User: The target is a DUF6916 domain-containing protein from an unclassified Leifsonia: MSLTAYERWSAANGADLEAVDGAGTRYRIHLASISDQQTDGAWTTFSVEFRAGTDFPAEQNSYDIVGAGIAEPVFVVPLARDAEGLRLEAVFTQDKEQA
The starting binder is a nanobody: QVQLVESGGGLVQAGASLRLSCAASGSTFSFYVLLMGWYRQAPGKQRELVAAINAFSGKTNYADSVKGRFTISRDRAKNMVYLQMNSLKPEDTAVYYCNFIYKASRRIDQSWGQGTQVTVSS

Co-folded model of the target and the binder:
């Protein structure tokens, strides 16, 4: 039985991962948290927060994220920098039948 | 792509308030908004995040420079996002852009508005 996206990302929670941009540049990121799943109509959603160092770009972009059982493209939105680094968010959504 | 239109900018004195609005629509297709945000760009500077709001949870994030003064909110049913800007300072002068991250068909996409000028005089 294959894992859902939520199960895969939950299993990776707390891991260090690699984000690879379209030019092949690699950035180390940390998966700091994952939200509960929420249902809204025909869709389920969840979001994750990553932490990144000062070298991570401040612009939104798509990255291939790899590590800890993850290997998929993810659209990443930089939020704010705090004492623990740059905060990044990604939001995942799936049709309920494919959750 | 989803079309975004900002409104509410203008010229004001320091200490004043403004409220920005942004509306999204897809012409002939369904779309599902995931994340909404306001960004700003002053001349000669890079575009920076001002505030973001998760469309589902309503969780907000603010740049340190605007915390306590600006409030982001959204209306999910109308696909609108707002930015209430209080206690404006000259350093808030910039073009403000709204940004939606959304899912359409099977892809995640983004759209930007045209920008609305906010000028705060001392």
């Amino acid at each position: 039985m294959s894992l859902t996206a939520y199960e895969r990302w939950s299993a990776a929670n707390g891991a260090d991962l690699e984000a690879v941009d379209g030019a092949g540049t690699r950035y180390r990121i940390h998966l700091a948290s994952i939200s509960d799943q929420q249902t809204d109509g025909a869709w389920t959603t969840f979001s994750v927060e990553f932490r990144a160092g000062t070298d991570f770009p401040a612009e939104q972009n798509s990255y291939d994220i790899v590590g800890a059982g993850i290997a998929e493209p993810v659209f990443v939105v930089p939020l704010a920098r705090d004492a623990e680094g740059l905060r990044l968010e990604a939001v995942f959504t799936q049709d309920k039948e494919q959750a | 792509q989803v079309q975004l239109v900002e409104s509410g900018g203008g010229l004001v004195q320091a200490g004043a308030s403004l409220r920005l609005s942004c509306a999204a629509s897809g012409s002939t297709f369904s779309f599902y908004v995931l994340l909404m945000g306001w960004y700003r760009q002053a001349p000669g500077k890079q575009r920076e995040l001002v505030a973001a709001i998760n469309a589902f949870s309503g969780k907000t994030n603010y740049a340190d420079s605007v915390k306590g003064r600006f409030t982001i909110s959204r209306d999910r049913a109308k696909n609108m996002v707002y930015l209430q800007m209080n206690s404006l300072k000259p350093e808030d002068t910039a073009v403000y852009y709204c940004n939606f991250i959304y899912k359409a068909s099977r892809r995640i996409d983004q759209s930007w508005g045209q920008g609305t000028q906010v000028t705060v005089s001392s």
Where do they meet?

Reply: Mostly on the target's beta strands, where hydrophobic Phe75, Val77, Leu79 and Val91 lie among polar residues such as Asp40, Glu49 and Glu89. All three binder CDRs and some framework residues take part. Numbering is sequential along each chain, not by an antibody scheme. Every structure and binding outcome here is computed, not measured.

User: Binder Asn99, in CDR3, hydrogen-bonds to target Gln60. What's the predicted effect on binding of aspartate in its place?

Reply: Negative. No reliable pose emerges. Aspartate adds a charge and cannot donate a hydrogen bond, either of which may matter.

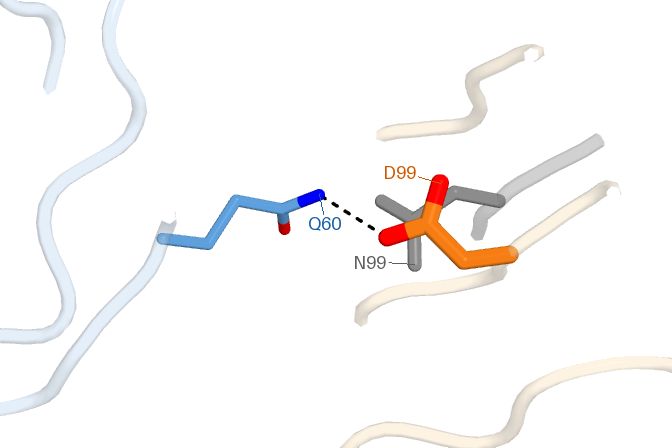
Aspartate in place of Asn99 near target Gln60, with the old side chain gray, the new one orange and target residues blue. In every panel, a dashed line is a polar contact in that particular model; a bond that most other predictions lack is treated as absent in the text.

User: Is serine in place of Asn99 likely to make the binder stickier?

Reply: No, likely less sticky, and the pose is again uncertain. Both mutants suggest that target Gln60 prefers the neutral amide.

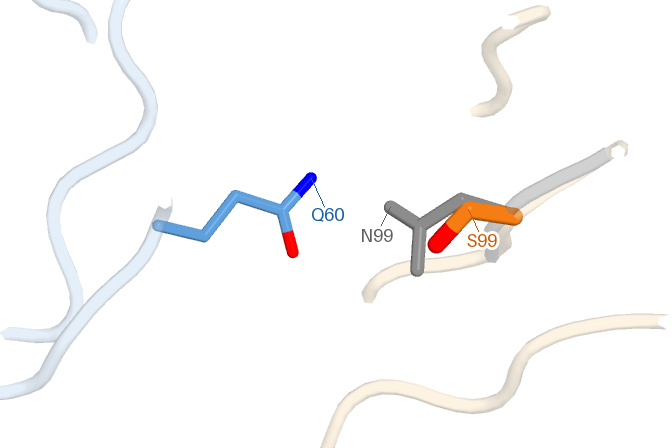
Serine in place of Asn99, overlaid on the earlier pose, with target Gln60.

User: Arg106, in CDR3, grazes target Gln98. Does histidine in its place strengthen the hold?

Reply: Yes, it strengthens predicted binding, and this mutant becomes the running best. Histidine also only grazes Gln98, so the contacts don't explain the gain.

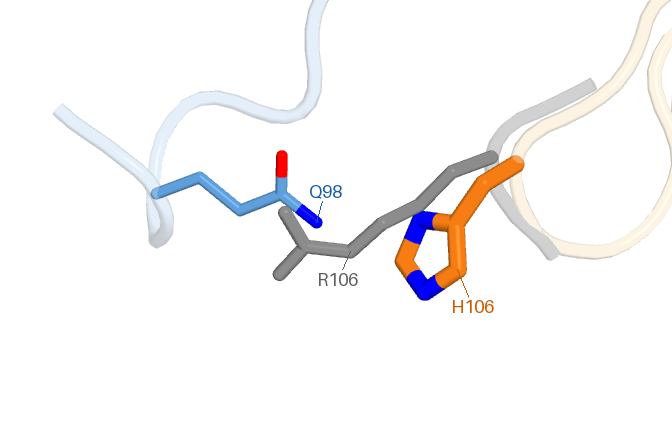
Histidine in place of Arg106, with target Gln98.

User: Ile101, in CDR3, rests against target Phe75 and Val77. With phenylalanine there, does the mutant bind more tightly than the running best?

Reply: No; predicted binding is far weaker, with no dependable pose. The ring may be too bulky for this patch.

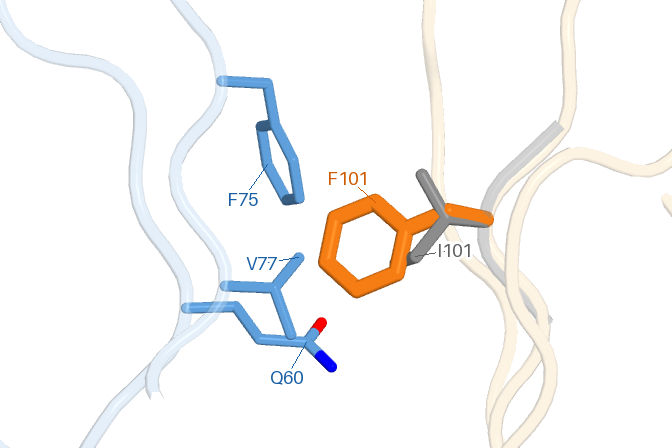
Phenylalanine in place of Ile101, overlaid on the earlier pose, with target Gln60, Phe75 and Val77.

User: Leu34, in CDR1, contacts target Val91 and Thr93. What's the predicted effect of isoleucine in its place?

Reply: Strongly negative. The binder cannot be placed with confidence. The two residues are isomers, so shape probably matters here.

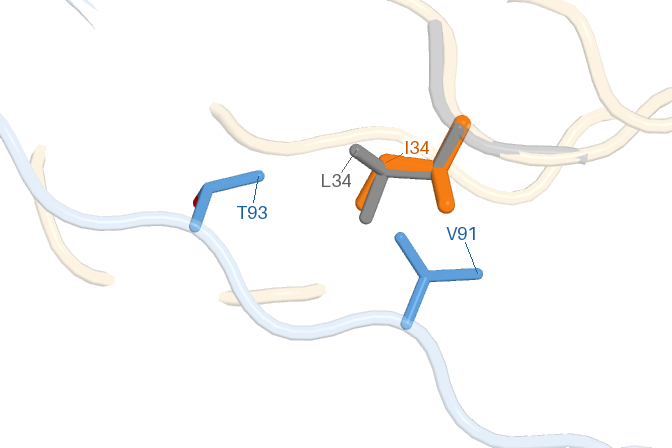
Isoleucine in place of Leu34, overlaid on the earlier pose, with target Val91 and Thr93.

User: Neighboring Leu35 lies against target Val77. Is threonine there likely to make the binder stickier?

Reply: No, likely much less sticky. The pose is unresolved, but a shorter, more polar side chain plausibly covers Val77 poorly.

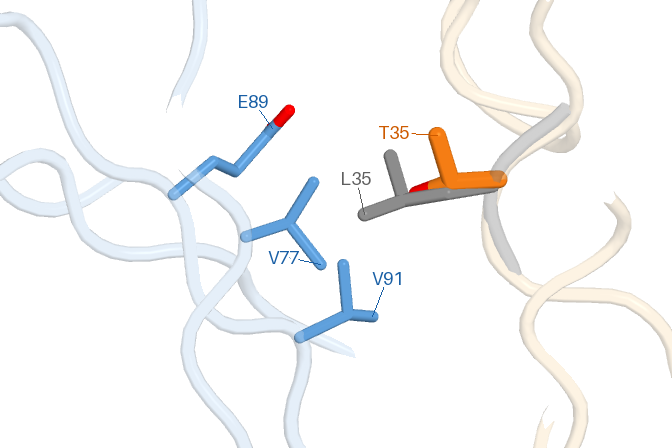
Threonine in place of Leu35, overlaid on the earlier pose, with target Val77, Glu89 and Val91.

User: Does phenylalanine in place of Leu34, against target Val91 and Thr93, strengthen the hold?

Reply: No, predicted binding gets weaker, without a trustworthy pose. As with isoleucine, hydrophobicity seems insufficient without leucine's shape.

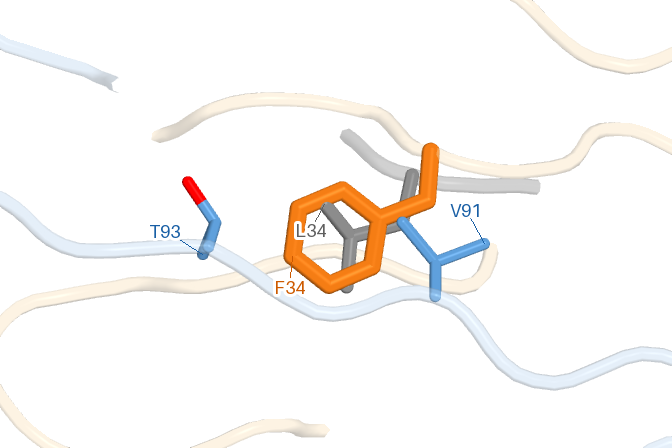
Phenylalanine in place of Leu34, with target Val91 and Thr93.

User: Gln110, in CDR3, just brushes target Gln60 and Phe75. Does the mutant with serine there bind more tightly than the running best?

Reply: Yes, it is predicted to bind far more tightly, and serine is kept. It hydrogen-bonds to Gln60 and sits against Phe75, while binder Leu49 gains contact with target Ala80. The smaller side chain may let the surfaces settle closer.

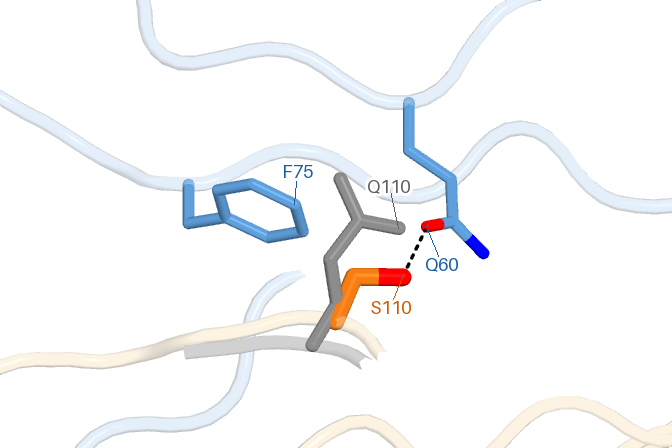
Serine in place of Gln110, with target Gln60 and Phe75.

User: In CDR3, Ile101 touches target Phe75 and Val77, and Lys103 hydrogen-bonds to target Thr93. What's the predicted effect of tyrosine in place of Ile101 plus arginine in place of Lys103?

Reply: Negative. Tyrosine keeps both partners, and arginine adds contacts with target Trp43 and the Thr93 backbone. However, binder Ile108 loses target Phe75, and binder Asn61 loses its bond to target Arg87. Crowding by the ring is plausible, though this mutant cannot separate the substitutions.

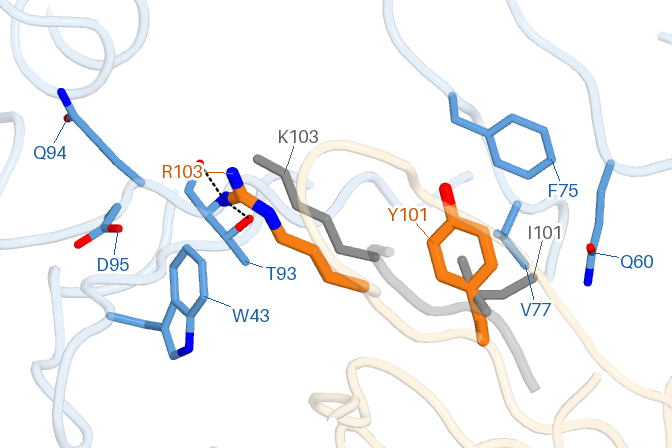
Tyrosine in place of Ile101 and arginine in place of Lys103, with target Trp43, Phe75, Val77 and Thr93.

User: Ser57, in CDR2, skims target Gln38, and Ile108, in CDR3, contacts target Phe75. Are phenylalanine in place of Ser57 and proline in place of Ile108 likely to make the binder stickier?

Reply: Yes, likely much stickier, and both carry forward. Phenylalanine lies across target Ser35, Gln38 and Phe46, while proline keeps the Phe75 contact. The ring probably buries more surface and proline may stiffen its loop, but neither earns the credit alone.

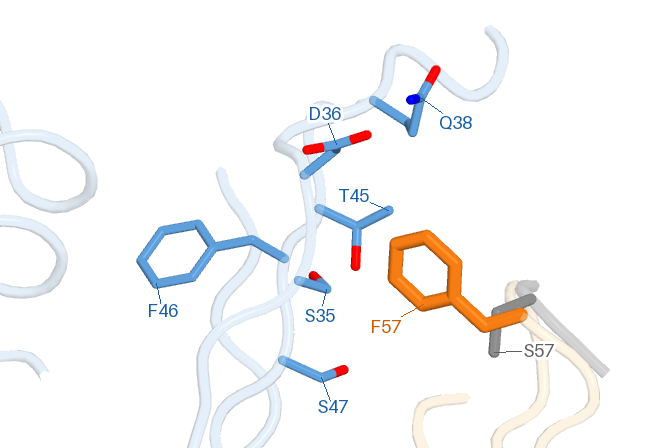
Phenylalanine in place of Ser57, with target Ser35, Gln38 and Phe46.

User: Does aspartate in place of that Phe57 strengthen the hold?

Reply: No, predicted binding gets far weaker. Aspartate scarcely reaches target Gln38, the pose shifts, and binder Asn54 and Phe56 lose contacts. The ring appears to anchor CDR2.

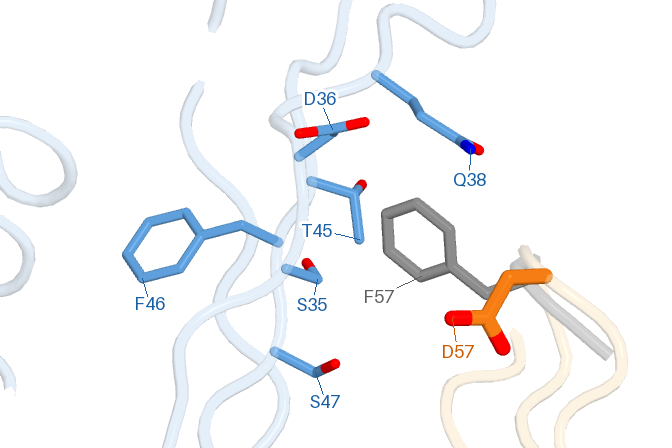
Aspartate in place of Phe57, with target Ser35, Gln38 and Phe46.

User: Binder His106 now has no consistent target contact. With arginine back in its place, does the mutant bind more tightly than the running best?

Reply: No, predicted binding is essentially unchanged, so histidine stays. Arginine finds no steady partner either. Histidine's earlier advantage may depend on context.

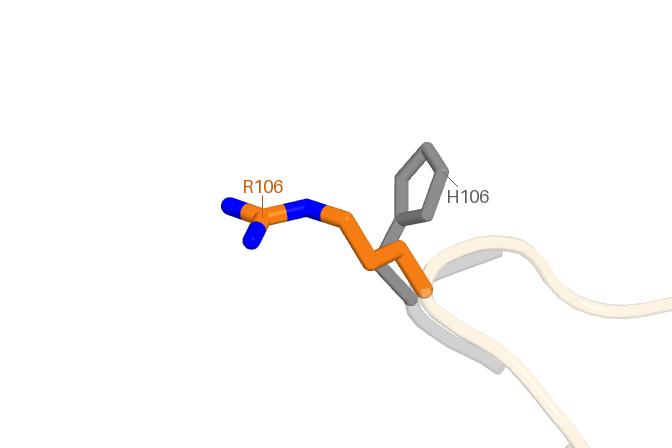
Arginine in place of His106, with no target residue close enough to draw.

User: In CDR2, Ala52 grazes target Leu79, and Phe57 covers target Ser35, Gln38 and Phe46. What's the predicted effect of threonine in place of Ala52 plus tyrosine in place of Phe57?

Reply: Neutral, and neither is kept. Threonine rests on Leu79. Tyrosine loses Phe46 but hydrogen-bonds to target Ser35 and the backbone of Asp36 and Thr45. Some bonds elsewhere disappear, so gains and losses may cancel.

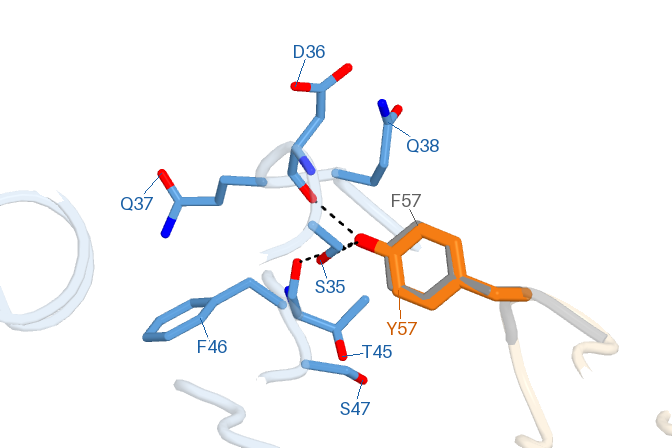
Tyrosine in place of Phe57, with target Ser35, Asp36, Gln38 and Thr45.

User: Leu35 now touches target Val77 and Glu89. Is arginine in its place likely to make the binder stickier?

Reply: No, likely far less sticky. Arginine touches Val77 but forms no salt bridge with Glu89, and binder Leu49, Asn54 and Asn61 each lose a contact. Together with threonine's result, this suggests a need for a medium-sized hydrophobic residue.

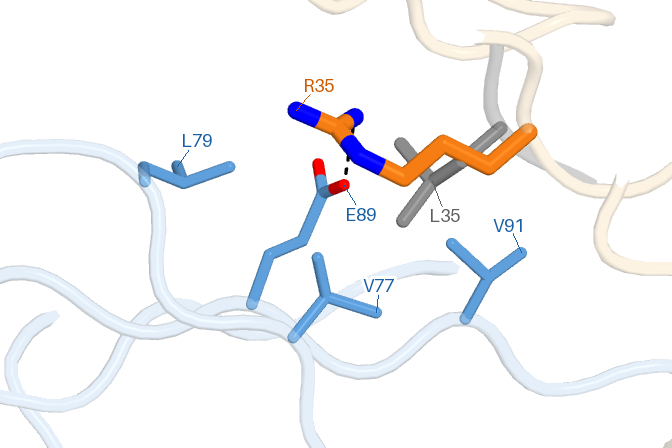
Arginine in place of Leu35, with target Val77, Leu79, Glu89 and Val91.

User: Lys103 hydrogen-bonds to the side chain and backbone of target Thr93. Does arginine there, on its own, strengthen the hold?

Reply: No, predicted binding stays roughly where it was, and lysine remains. Arginine keeps both bonds and adds contact with target Trp43. This points to binder Tyr101 as the earlier pair's problem, although the background differs.

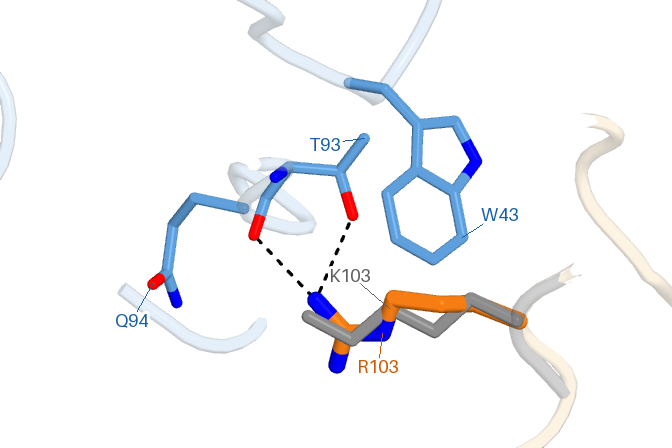
Arginine in place of Lys103, with target Trp43, Thr93 and Gln94.

User: In CDR2, Asn54 hydrogen-bonds to target Ser47 and Glu89, while Phe57 covers target Ser35, Gln38 and Phe46. With aspartate in place of each, does the mutant bind more tightly than the running best?

Reply: No; predicted binding is far weaker, with no reliable pose. Glu89 may repel binder Asp54, but aspartate at 57 is already very damaging alone, so Asp54's share is unknown.

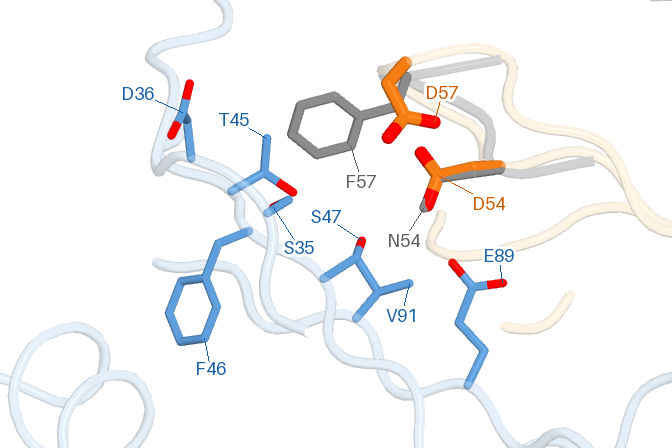
Aspartates in place of Asn54 and Phe57, overlaid on the earlier pose, with target Ser35, Phe46, Ser47 and Glu89.

User: Ser110 hydrogen-bonds to target Gln60. What's the predicted effect of alanine in its place?

Reply: Neutral, so serine stays. Alanine only brushes target Gln60 and Phe75. Serine's advantage over glutamine therefore probably owes more to small size than to the hydrogen bond.

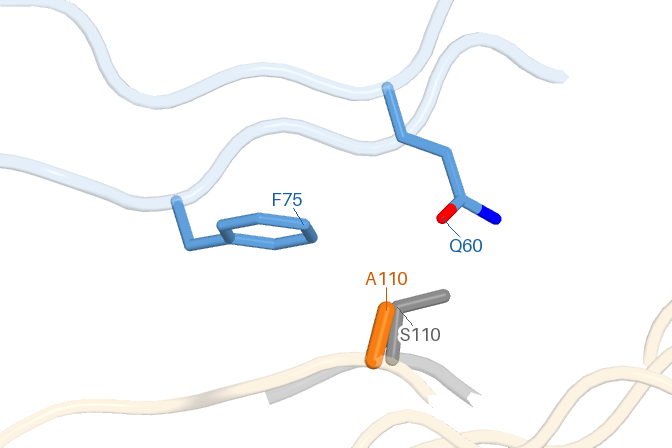
Alanine in place of Ser110, with target Gln60 and Phe75.

User: Which design is best overall?

Reply: The one with phenylalanine in place of Ser57, histidine in place of Arg106, proline in place of Ile108 and serine in place of Gln110. It is predicted to bind far better than the start, with a confidently modelled interface.

Its sequence is: QVQLVESGGGLVQAGASLRLSCAASGSTFSFYVLLMGWYRQAPGKQRELVAAINAFFGKTNYADSVKGRFTISRDRAKNMVYLQMNSLKPEDTAVYYCNFIYKASHRPDSSWGQGTQVTVSS

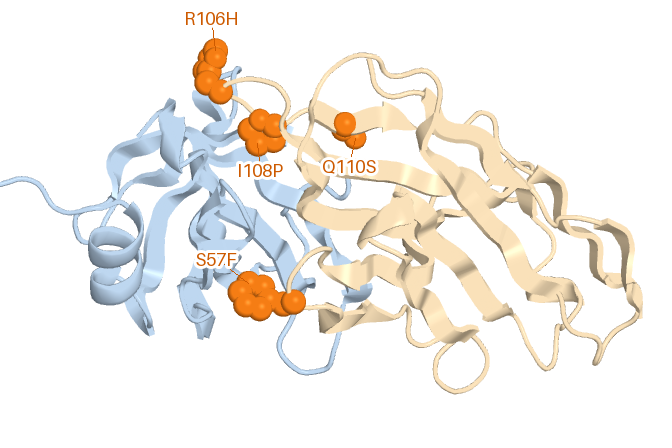
The final complex, target pale blue and binder pale orange, with side chains that differ from the start as orange spheres.

User: What does this target want from a binder?

Reply: The predictions favor a closely fitted aliphatic center: binder Leu34 on target Val91 and Thr93, Leu35 on target Val77, and Ile101 on target Phe75 and Val77. Around it, they favor an aromatic ring at binder position 57 over target Ser35 and Gln38, plus asparagine at 99 and a small residue at 110 facing target Gln60. Lysine or arginine serves at 103, and Pro108 fits against target Phe75, though its own contribution is untested.

Binder Tyr32 and Arg76 also engage target Asp40, Lys59 pairs with target Glu49, and Asn54 bonds to target Ser47 and Glu89, but no mutant isolates these contacts.

The predictions disfavor aspartate at binder position 57, aspartate or serine at 99, isoleucine or phenylalanine at 34, threonine or arginine at 35, and aromatic bulk at 101.